Mutating a minibinder against an ETS domain-containing protein

The target is an ETS domain-containing protein from Hymenolepididae; the sequence shown may be only one domain of it.

Target sequence: MTLNFWNSTPSTPTPPRKQQQSTSNNGSMIQLWQFLLNELNDPTARNYINWTGVEGEFKLKDPSEVARRWGLKKNKPKMNYEKLSRGLRYYYDKNILRKVTGKRYVYCFTNNIMRNLTGRFREPTSSNTS

Starting binder, the first baseline: NEELRKELRELFKQLEYYLNLRAELIENGASPEDIRIVYSIIIDIALQILDVREKMNGKSMEEEVEKAFDKEDDEQ

Computed backbone of the complex, before any changes:
């Protein structure tokens, strides 16, 4: 069940606040995490990327299609999964994502960023995100 | 640097709003999908905050990710 105010407001898209504007105000400045979150909230994308049901955990069900769509968004026609995965590795270094060991193409946003920023995000999230 | 500090203030204001909204949705028994959507908004805001902090240190997360796409092959 969806709440009515979410249906009349953009219930899916996170409005990108950051403007990594390189002085030209075009729509191709989306960041990788924003792209992933937008795709995860898009029901039409579920065939190639979706949440697994574990808090913050998602799977690239069709990694080539995810990479192709990312390449379209960024005007990078040579984008492929191996390049995309290198970008995701940077997020491991920042403790933003972790790769789920033993599960191919499965990644998880960590709660560490929330706890570090707020102090308020203390594990009640597991019952709410699946 | 004043522009980045202003951006942080706006981002923390948004973060507080969505954290409170998520707590309200949980308390009111909203659907898991609605809670997950708000969760993803919170994640995006948190990542924007981290990016601004990196910019204050002379780095940008999106630039570092873009560099990683074009790296030659230390990913084998």
């Amino acid at each position: 069940m969806t709440l009515n105010f979410w249906n009349s407001t953009p219930s899916t898209p996170t409005p990108p606040r950051k403007q990594q504007q390189s002085t030209s105000n075009n729509g191709s400045m989306i960041q990788l995490w924003q792209f992933l979150l937008n795709e995860l909230n898009d029901p039409t994308a579920r065939n190639y990327i979706n949440w697994t049901g574990v808090e913050g955990e998602f799977k690239l069900k069709d990694p080539s299609e995810v990479a192709r769509r990312w390449g379209l968004k960024k005007n990078k026609p040579k984008m492929n999964y191996e390049k995309l995965s290198r970008g995701l590795r940077y997020y491991y270094d920042k403790n933003i994502l972790r790769k789920v060991t033993g599960k191919r193409y499965v990644y998880c946003f960590t709660n560490n960023i929330m706890r570090n920023l707020t102090g308020r995000f203390r594990e009640p999230t597991s019952s709410n995100t699946s | 640097n004043e522009e980045l500090r202003k951006e942080l203030r706006e981002l923390f204001k948004q973060l507080e709003y969505y954290l409170n909204l998520r707590a309200e949705l949980i308390e009111n028994g909203a659907s898991p999908e609605d809670i997950r959507i708000v969760y993803s908004i919170i994640i995006d805001i948190a990542l924007q905050i981290l990016d601004v902090r990196e910019k204050m240190n002379g780095k940008s997360m999106e630039e570092e990710v873009e560099k990683a796409f074009d790296k030659e092959d230390d990913e084998q």

All structures and binding effects described here were computed with a model; none were measured.

1. The first design carried two mutations, Y39R and E75K. In the baseline, Y39 in the binder's helix 2 packed against the target's E55, G56 and F121, while E75, in a loop near the binder's end, came only marginally near the target's R86. The calculation disfavored the pair, and the baseline stayed. R39 formed a salt bridge with the target's E55 but lost G56 and F121, K75 touched nothing steadily, and the binder shifted on the target. Probably one charge pair did not make up for the lost aromatic packing.

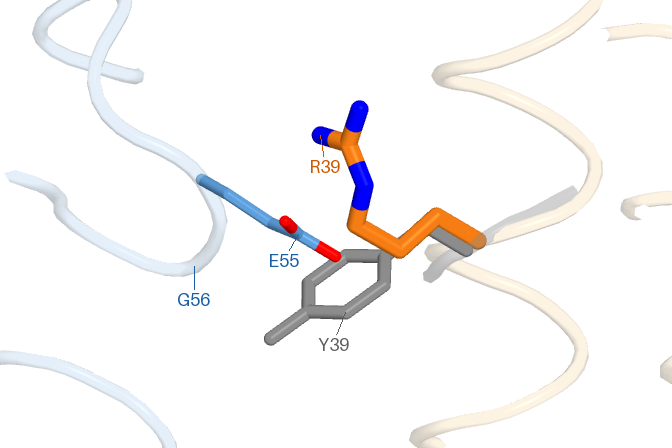
Y39R, with the old binder laid onto the new pose, near the target's E55 and G56 (old side chain gray, new one orange, target residues blue). Each close-up shows one of several predicted models, with close polar atoms joined by dashes; the discussion ignores those that don't recur across predictions.

2. The next design combined V65F and E66N, both in helix 3. V65 had packed on the target's L32, Y90 and Y91, and its neighbor E66 had made salt bridges with the target's K74 and K76. This design was predicted to bind worse than the baseline, which was kept. F65 held its old contacts and added the target's G87, but N66 had no steady partner, and the binder's pose moved. The likeliest reason is that neutral asparagine cannot replace glutamate's charge pairing with lysines, though the two mutations were not separated.

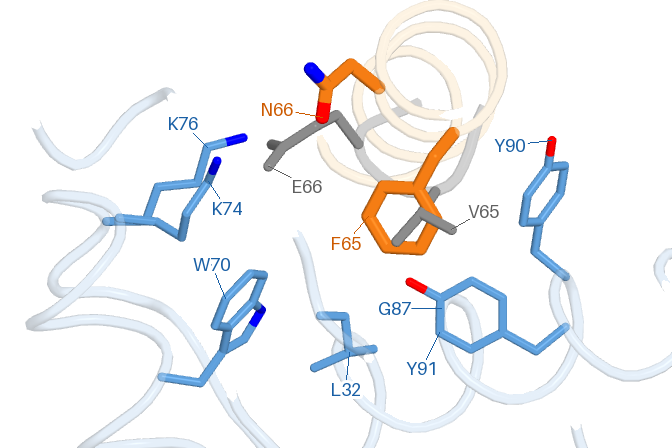
V65F and E66N beside the target's L32, W70, K74, K76, G87, Y90 and Y91.

3. Here E10D in helix 1 was paired with D70S in helix 3. E10 had no steady contact with the target, and D70 only skirted the target's K76. The design was predicted to be harmless, about level with the baseline, and was not carried forward. Neither D10 nor S70 made a steady contact. With so little contact at either position beforehand, there was probably little to lose.

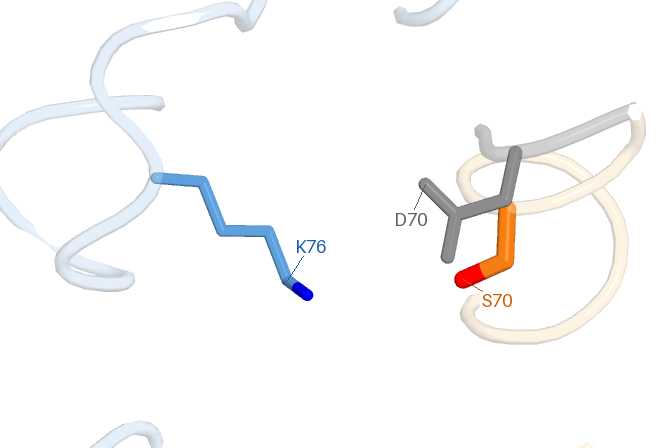
D70S near the target's K76.

4. E10D appeared again, this time with D34Q in helix 2. As before, E10 touched nothing steadily, and D34 was only loosely near the target's L3. In silico the design performed about the same as the baseline, which remained in place. D10 and Q34 both lacked steady target contacts, so swapping an acid for a neutral polar residue at position 34 probably mattered little because the side chain was hardly engaged.

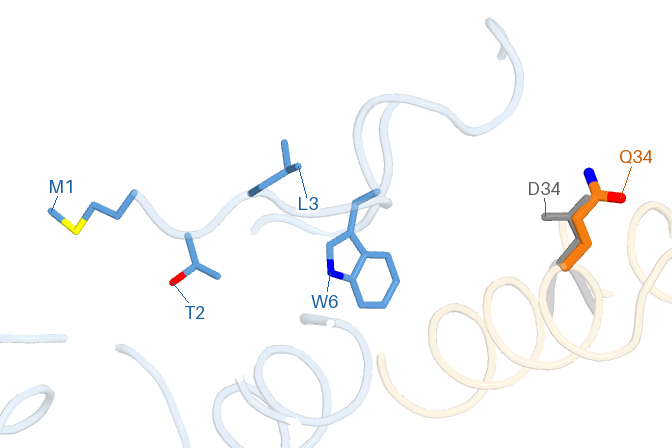
D34Q near the target's M1, T2, L3 and W6.

5. This design changed two helix 1 residues, Q14E and L19A. Q14 had packed on the target's R17, and L19 on the target's T118 and F121. The result was predicted to be neutral, and the baseline was unchanged. Neither E14 nor A19 kept a steady contact, while the binder's unmutated A46 began packing on the target's I113. The contacts do not fully explain why losing both side chains cost so little.

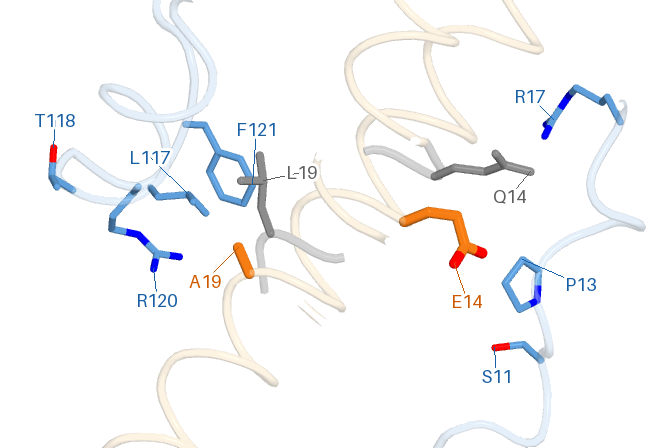
Q14E and L19A near the target's S11, P13, R17, L117, T118, R120 and F121.

6. Two helix 2 mutations came next, R36K and D44E. R36 had packed on the target's W51 while sitting close to the like-charged R46, and D44 had hydrogen-bonded to the target's W33. The calculation disfavored this design, so the baseline stood. K36 still packed on W51. E44 packed on the target's K18, W33 and L37 and formed a salt bridge with K18, but its hydrogen bond to W33 was gone. The pose shifted, and the binder's D51 and M61 both lost W33. The contacts do not settle why the new salt bridge failed to compensate.

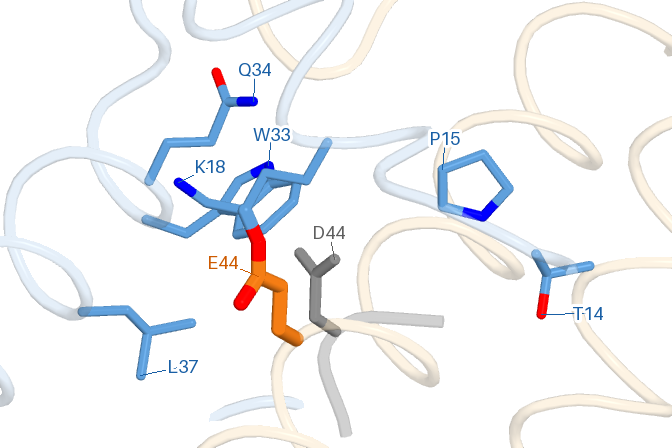
D44E near the target's T14, P15, K18, W33, Q34 and L37.

7. Three mutations were joined here: L19N in helix 1, and I35M and I43Y in helix 2. L19 had packed on the target's T118 and F121, I35 had no steady contact, and I43 had packed on the target's L37, F109 and M114. The design underperformed the baseline in silico and was dropped. Y43 kept L37 and F109, gained the target's W51 and G56, and lost M114; N19 had only marginal contact, M35 none, and the pose moved. Tyrosine may be too bulky for the greasy spot that isoleucine had filled, but the mutations were not tested apart.

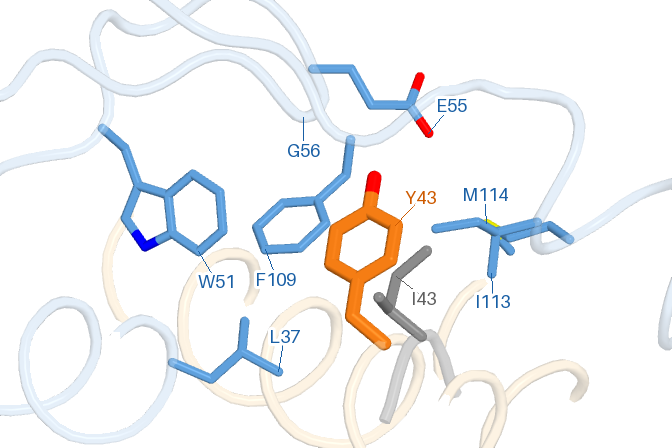
I43Y near the target's L37, W51, E55, G56, F109, I113 and M114.

8. This design held I41K and I43L, both in helix 2. I41 had no steady target contact, while I43 packed on the target's L37, F109 and M114. It was predicted to bind better than the baseline, and both mutations were carried forward. L43 kept L37 and F109 without M114, and K41 still touched nothing steadily. Elsewhere, the binder's L50 gained the target's I96 and D70 gained a salt bridge with K83, while D44 lost its hydrogen bond to W33. Leucine probably suits position 43 because it stays nonpolar without adding bulk.

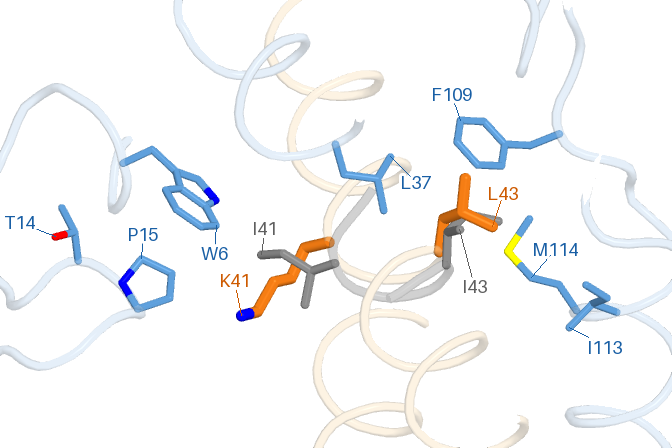
I43L and I41K near the target's W6, T14, P15, L37, F109, I113 and M114.

9. From the new baseline, three helix 3 residues were changed: E62T, V65Y and F69Y. E62 had packed on the target's Q31 and paired with K74; V65 had packed on L32, Y90 and Y91; F69 had packed broadly on L32, W70, K76, M79, K83, L84 and G87. The combination was predicted to be harmful, and the baseline was retained. T62 lost the salt bridge. Y65 gained G87 and a hydrogen bond to the backbone of L32, while Y69 packed only on M79 and K83 and hydrogen-bonded to the backbone of K83. A large aromatic at position 65 may be a poor fit, as V65F also appeared in a disfavored design, but nothing here isolates it.

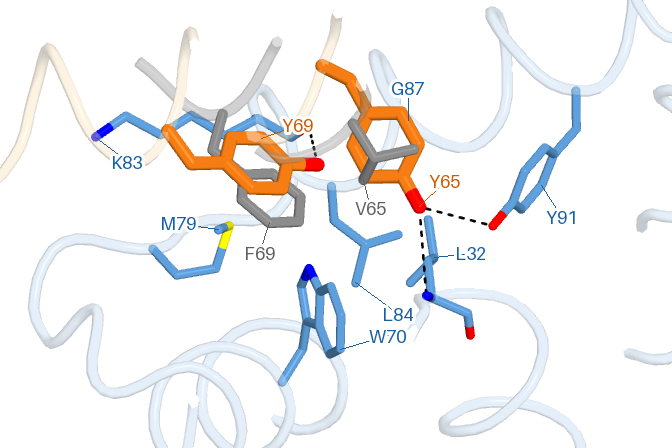
F69Y and V65Y, with the old binder laid onto the new pose, near the target's L32, W70, M79, K83, L84, G87 and Y91.

10. L19A returned, now with R22E, also in helix 1. In this baseline L19 packed on the target's T118, and R22 formed a salt bridge with the target's E55. The calculation ranked the design below the baseline, which was kept. A19 had only slight contact with T118, E22 had no steady contact, and the pose shifted. The plainest inference is that glutamate cannot pair with E55, which carries the same charge. L19A had been part of a neutral design earlier, which points toward R22E without proving it.

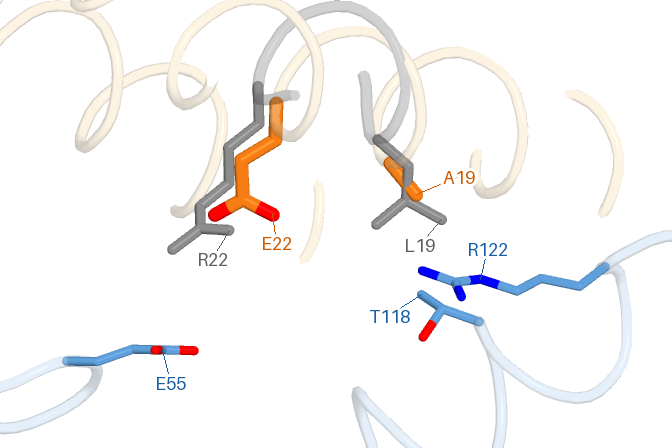
L19A and R22E near the target's E55, T118 and R122.

11. K41I, which restored the starting residue in helix 2, was combined with D73N in a loop. K41 had no steady target contact; D73 formed a salt bridge with the target's R89 but also sat near the like-charged E82. In silico there was no real difference, and the baseline stayed. Neither I41 nor N73 made a steady contact. At position 73, attraction and repulsion may have largely offset each other before the change.

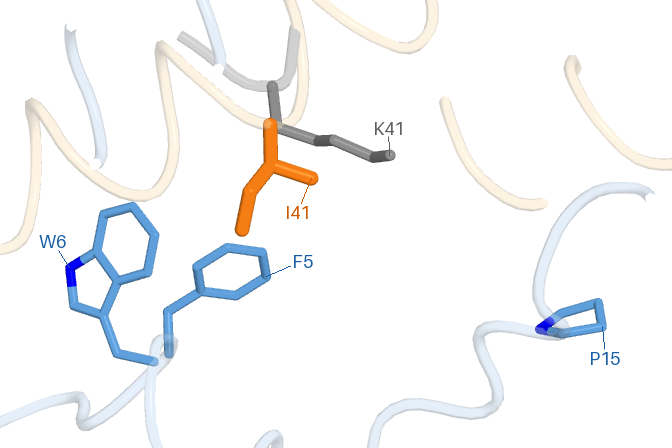
K41I near the target's F5, W6 and P15.

12. Helix 3 was changed again with E62A and F69E. E62 had packed on the target's Q31 and paired with K74, and F69 had its broad packing around L32, W70, K76, M79, K83, L84 and G87, plus a backbone hydrogen bond to R86. The calculation favored this design, and both mutations joined the baseline. E69 packed on M79 and K83, hydrogen-bonded to W70, and kept the backbone bond to R86; A62 made a backbone hydrogen bond to Q31. Some contacts were lost, including the binder's E66 salt bridge with K74. An acid at position 69 probably suits the target's basic surroundings there, though the pair was not split.

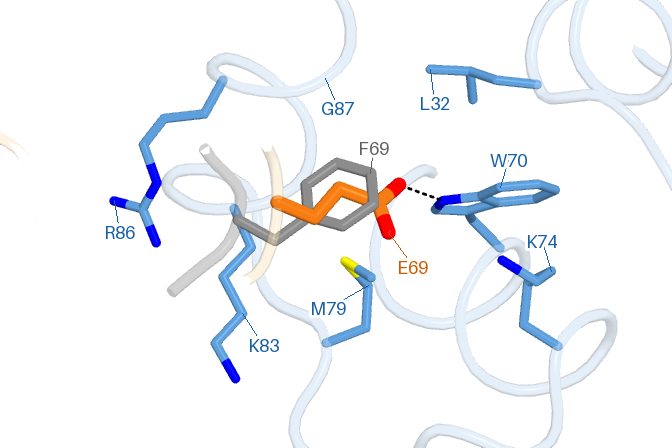
F69E near the target's L32, W70, K74, M79, K83, R86 and G87.

13. Two arginines were introduced, E16R in helix 1 and S40R in helix 2. E16 had no steady target contact, and S40 had hydrogen-bonded to the target's N41. This design was predicted to bind worse, leaving the baseline as it was. R40 packed on the target's W51 but lost N41, R16 found no steady partner, and the pose shifted. The binder's R36 lost W51, and E33 lost its salt bridge with R46. Arginine's much greater size at position 40 may have disturbed its neighbors.

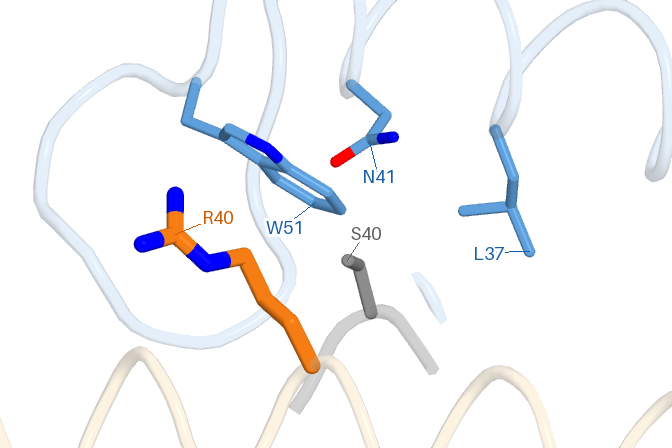
S40R near the target's L37, N41 and W51.

14. Three helix 2 residues changed together: Y39Q, L43E and Q48E. Y39 had packed on the target's E55, G56 and M114, L43 on L37 and F109, while Q48 lay loosely near R17, W33 and Q34. The design fared far worse in the calculation, and the baseline was kept. The model could not place the binder reliably, so the new side chains have no contacts worth reading. Putting a charge at position 43, among nonpolar target residues, is a likely contributor, but the three effects cannot be separated.

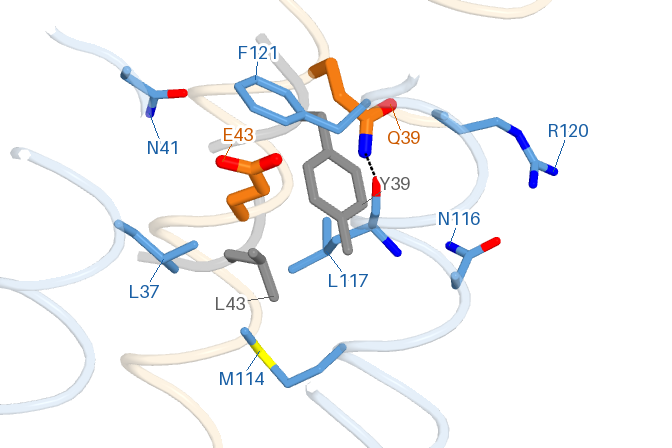
Y39Q and L43E near the target's L37, N41, M114, N116, L117, R120 and F121.

15. F12W and Y18F in helix 1 were combined with E75D in the loop near the binder's end. F12 had packed on the target's L117, Y18 had only marginal contact with T9, and E75 had none that was steady. The design was predicted to be harmless but no improvement, so the baseline did not change. W12 packed on L117 and F121, F18 packed on F5, and D75 remained without a contact. The binder's L15 lost L117 and L19 lost T118, so gains and losses may have roughly balanced.

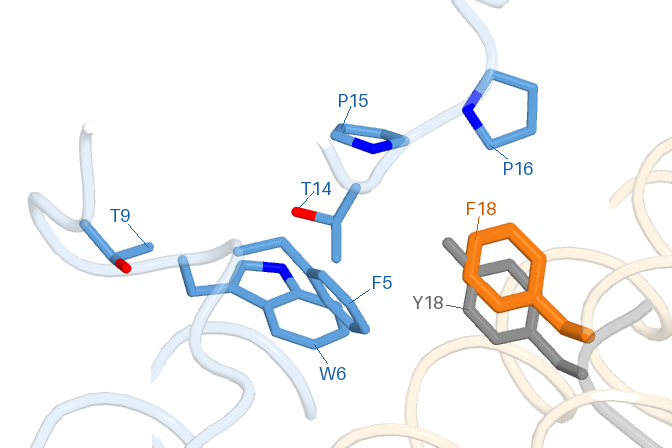
Y18F near the target's F5, W6, T9, T14, P15 and P16.

16. This design brought together L19A in helix 1 with Y39W and I42A in helix 2. L19 had packed on the target's T118 and F121, Y39 on E55, G56 and M114, and I42 on M114. It outperformed the baseline in silico, and all three mutations were accepted. W39 packed on W51, E55, G56, F109, M114 and F121 and hydrogen-bonded to N111; A19 packed on R120 and F121, and A42 on F121. Tryptophan's larger aromatic surface is the likeliest help, although the three mutations were not tested singly.

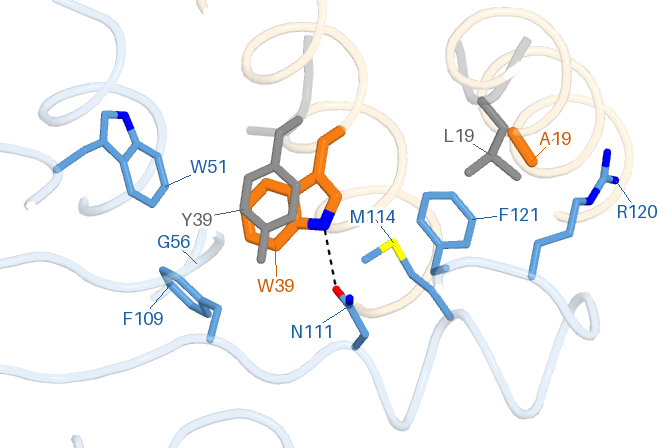
Y39W and L19A near the target's W51, G56, F109, N111, M114, R120 and F121.

This last design was the overall best, and it was predicted to bind far better than the start. It carries L19A, Y39W, I41K, I42A, I43L, E62A and F69E.

Final binder: NEELRKELRELFKQLEYYANLRAELIENGASPEDIRIVWSKALDIALQILDVREKMNGKSMAEEVEKAEDKEDDEQ

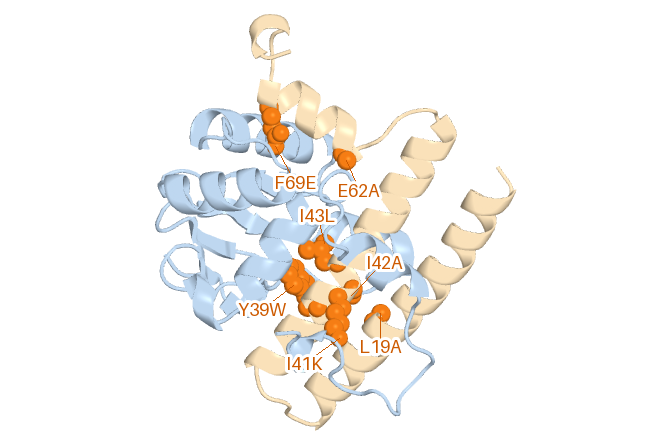
The whole final complex, with the target pale blue, the binder pale orange, and the side chains that differ from the start shown as orange spheres.

What this target wants from a binder

The predictions favor a nonpolar core on helix 2. Position 39 calls for a large aromatic, with tryptophan the best seen, facing the target's W51, F109, M114 and F121. Position 43 favors leucine against L37 and F109; tyrosine and glutamate there both appeared in disfavored designs. L47 and L50 extend this core in the final model toward W33, I96 and I113, though neither was mutated.

On helix 3, valine at 65 fits among L32, Y90 and Y91, while larger aromatics came only in disfavored designs. Glutamate at 69 is favored near W70 and K83, and an acid at 66 can pair with K74. On helix 1, R22 pairs with E55, so an acid there is best avoided. Small S40 is best left beside N41, and D44 beside W33, since their replacements came in disfavored designs.

Positions 10, 34 and 41 seem tolerant, and alanine at 19 is acceptable in the right company. Most mutations were tested in groups, so these lessons are leads to be checked one mutation at a time.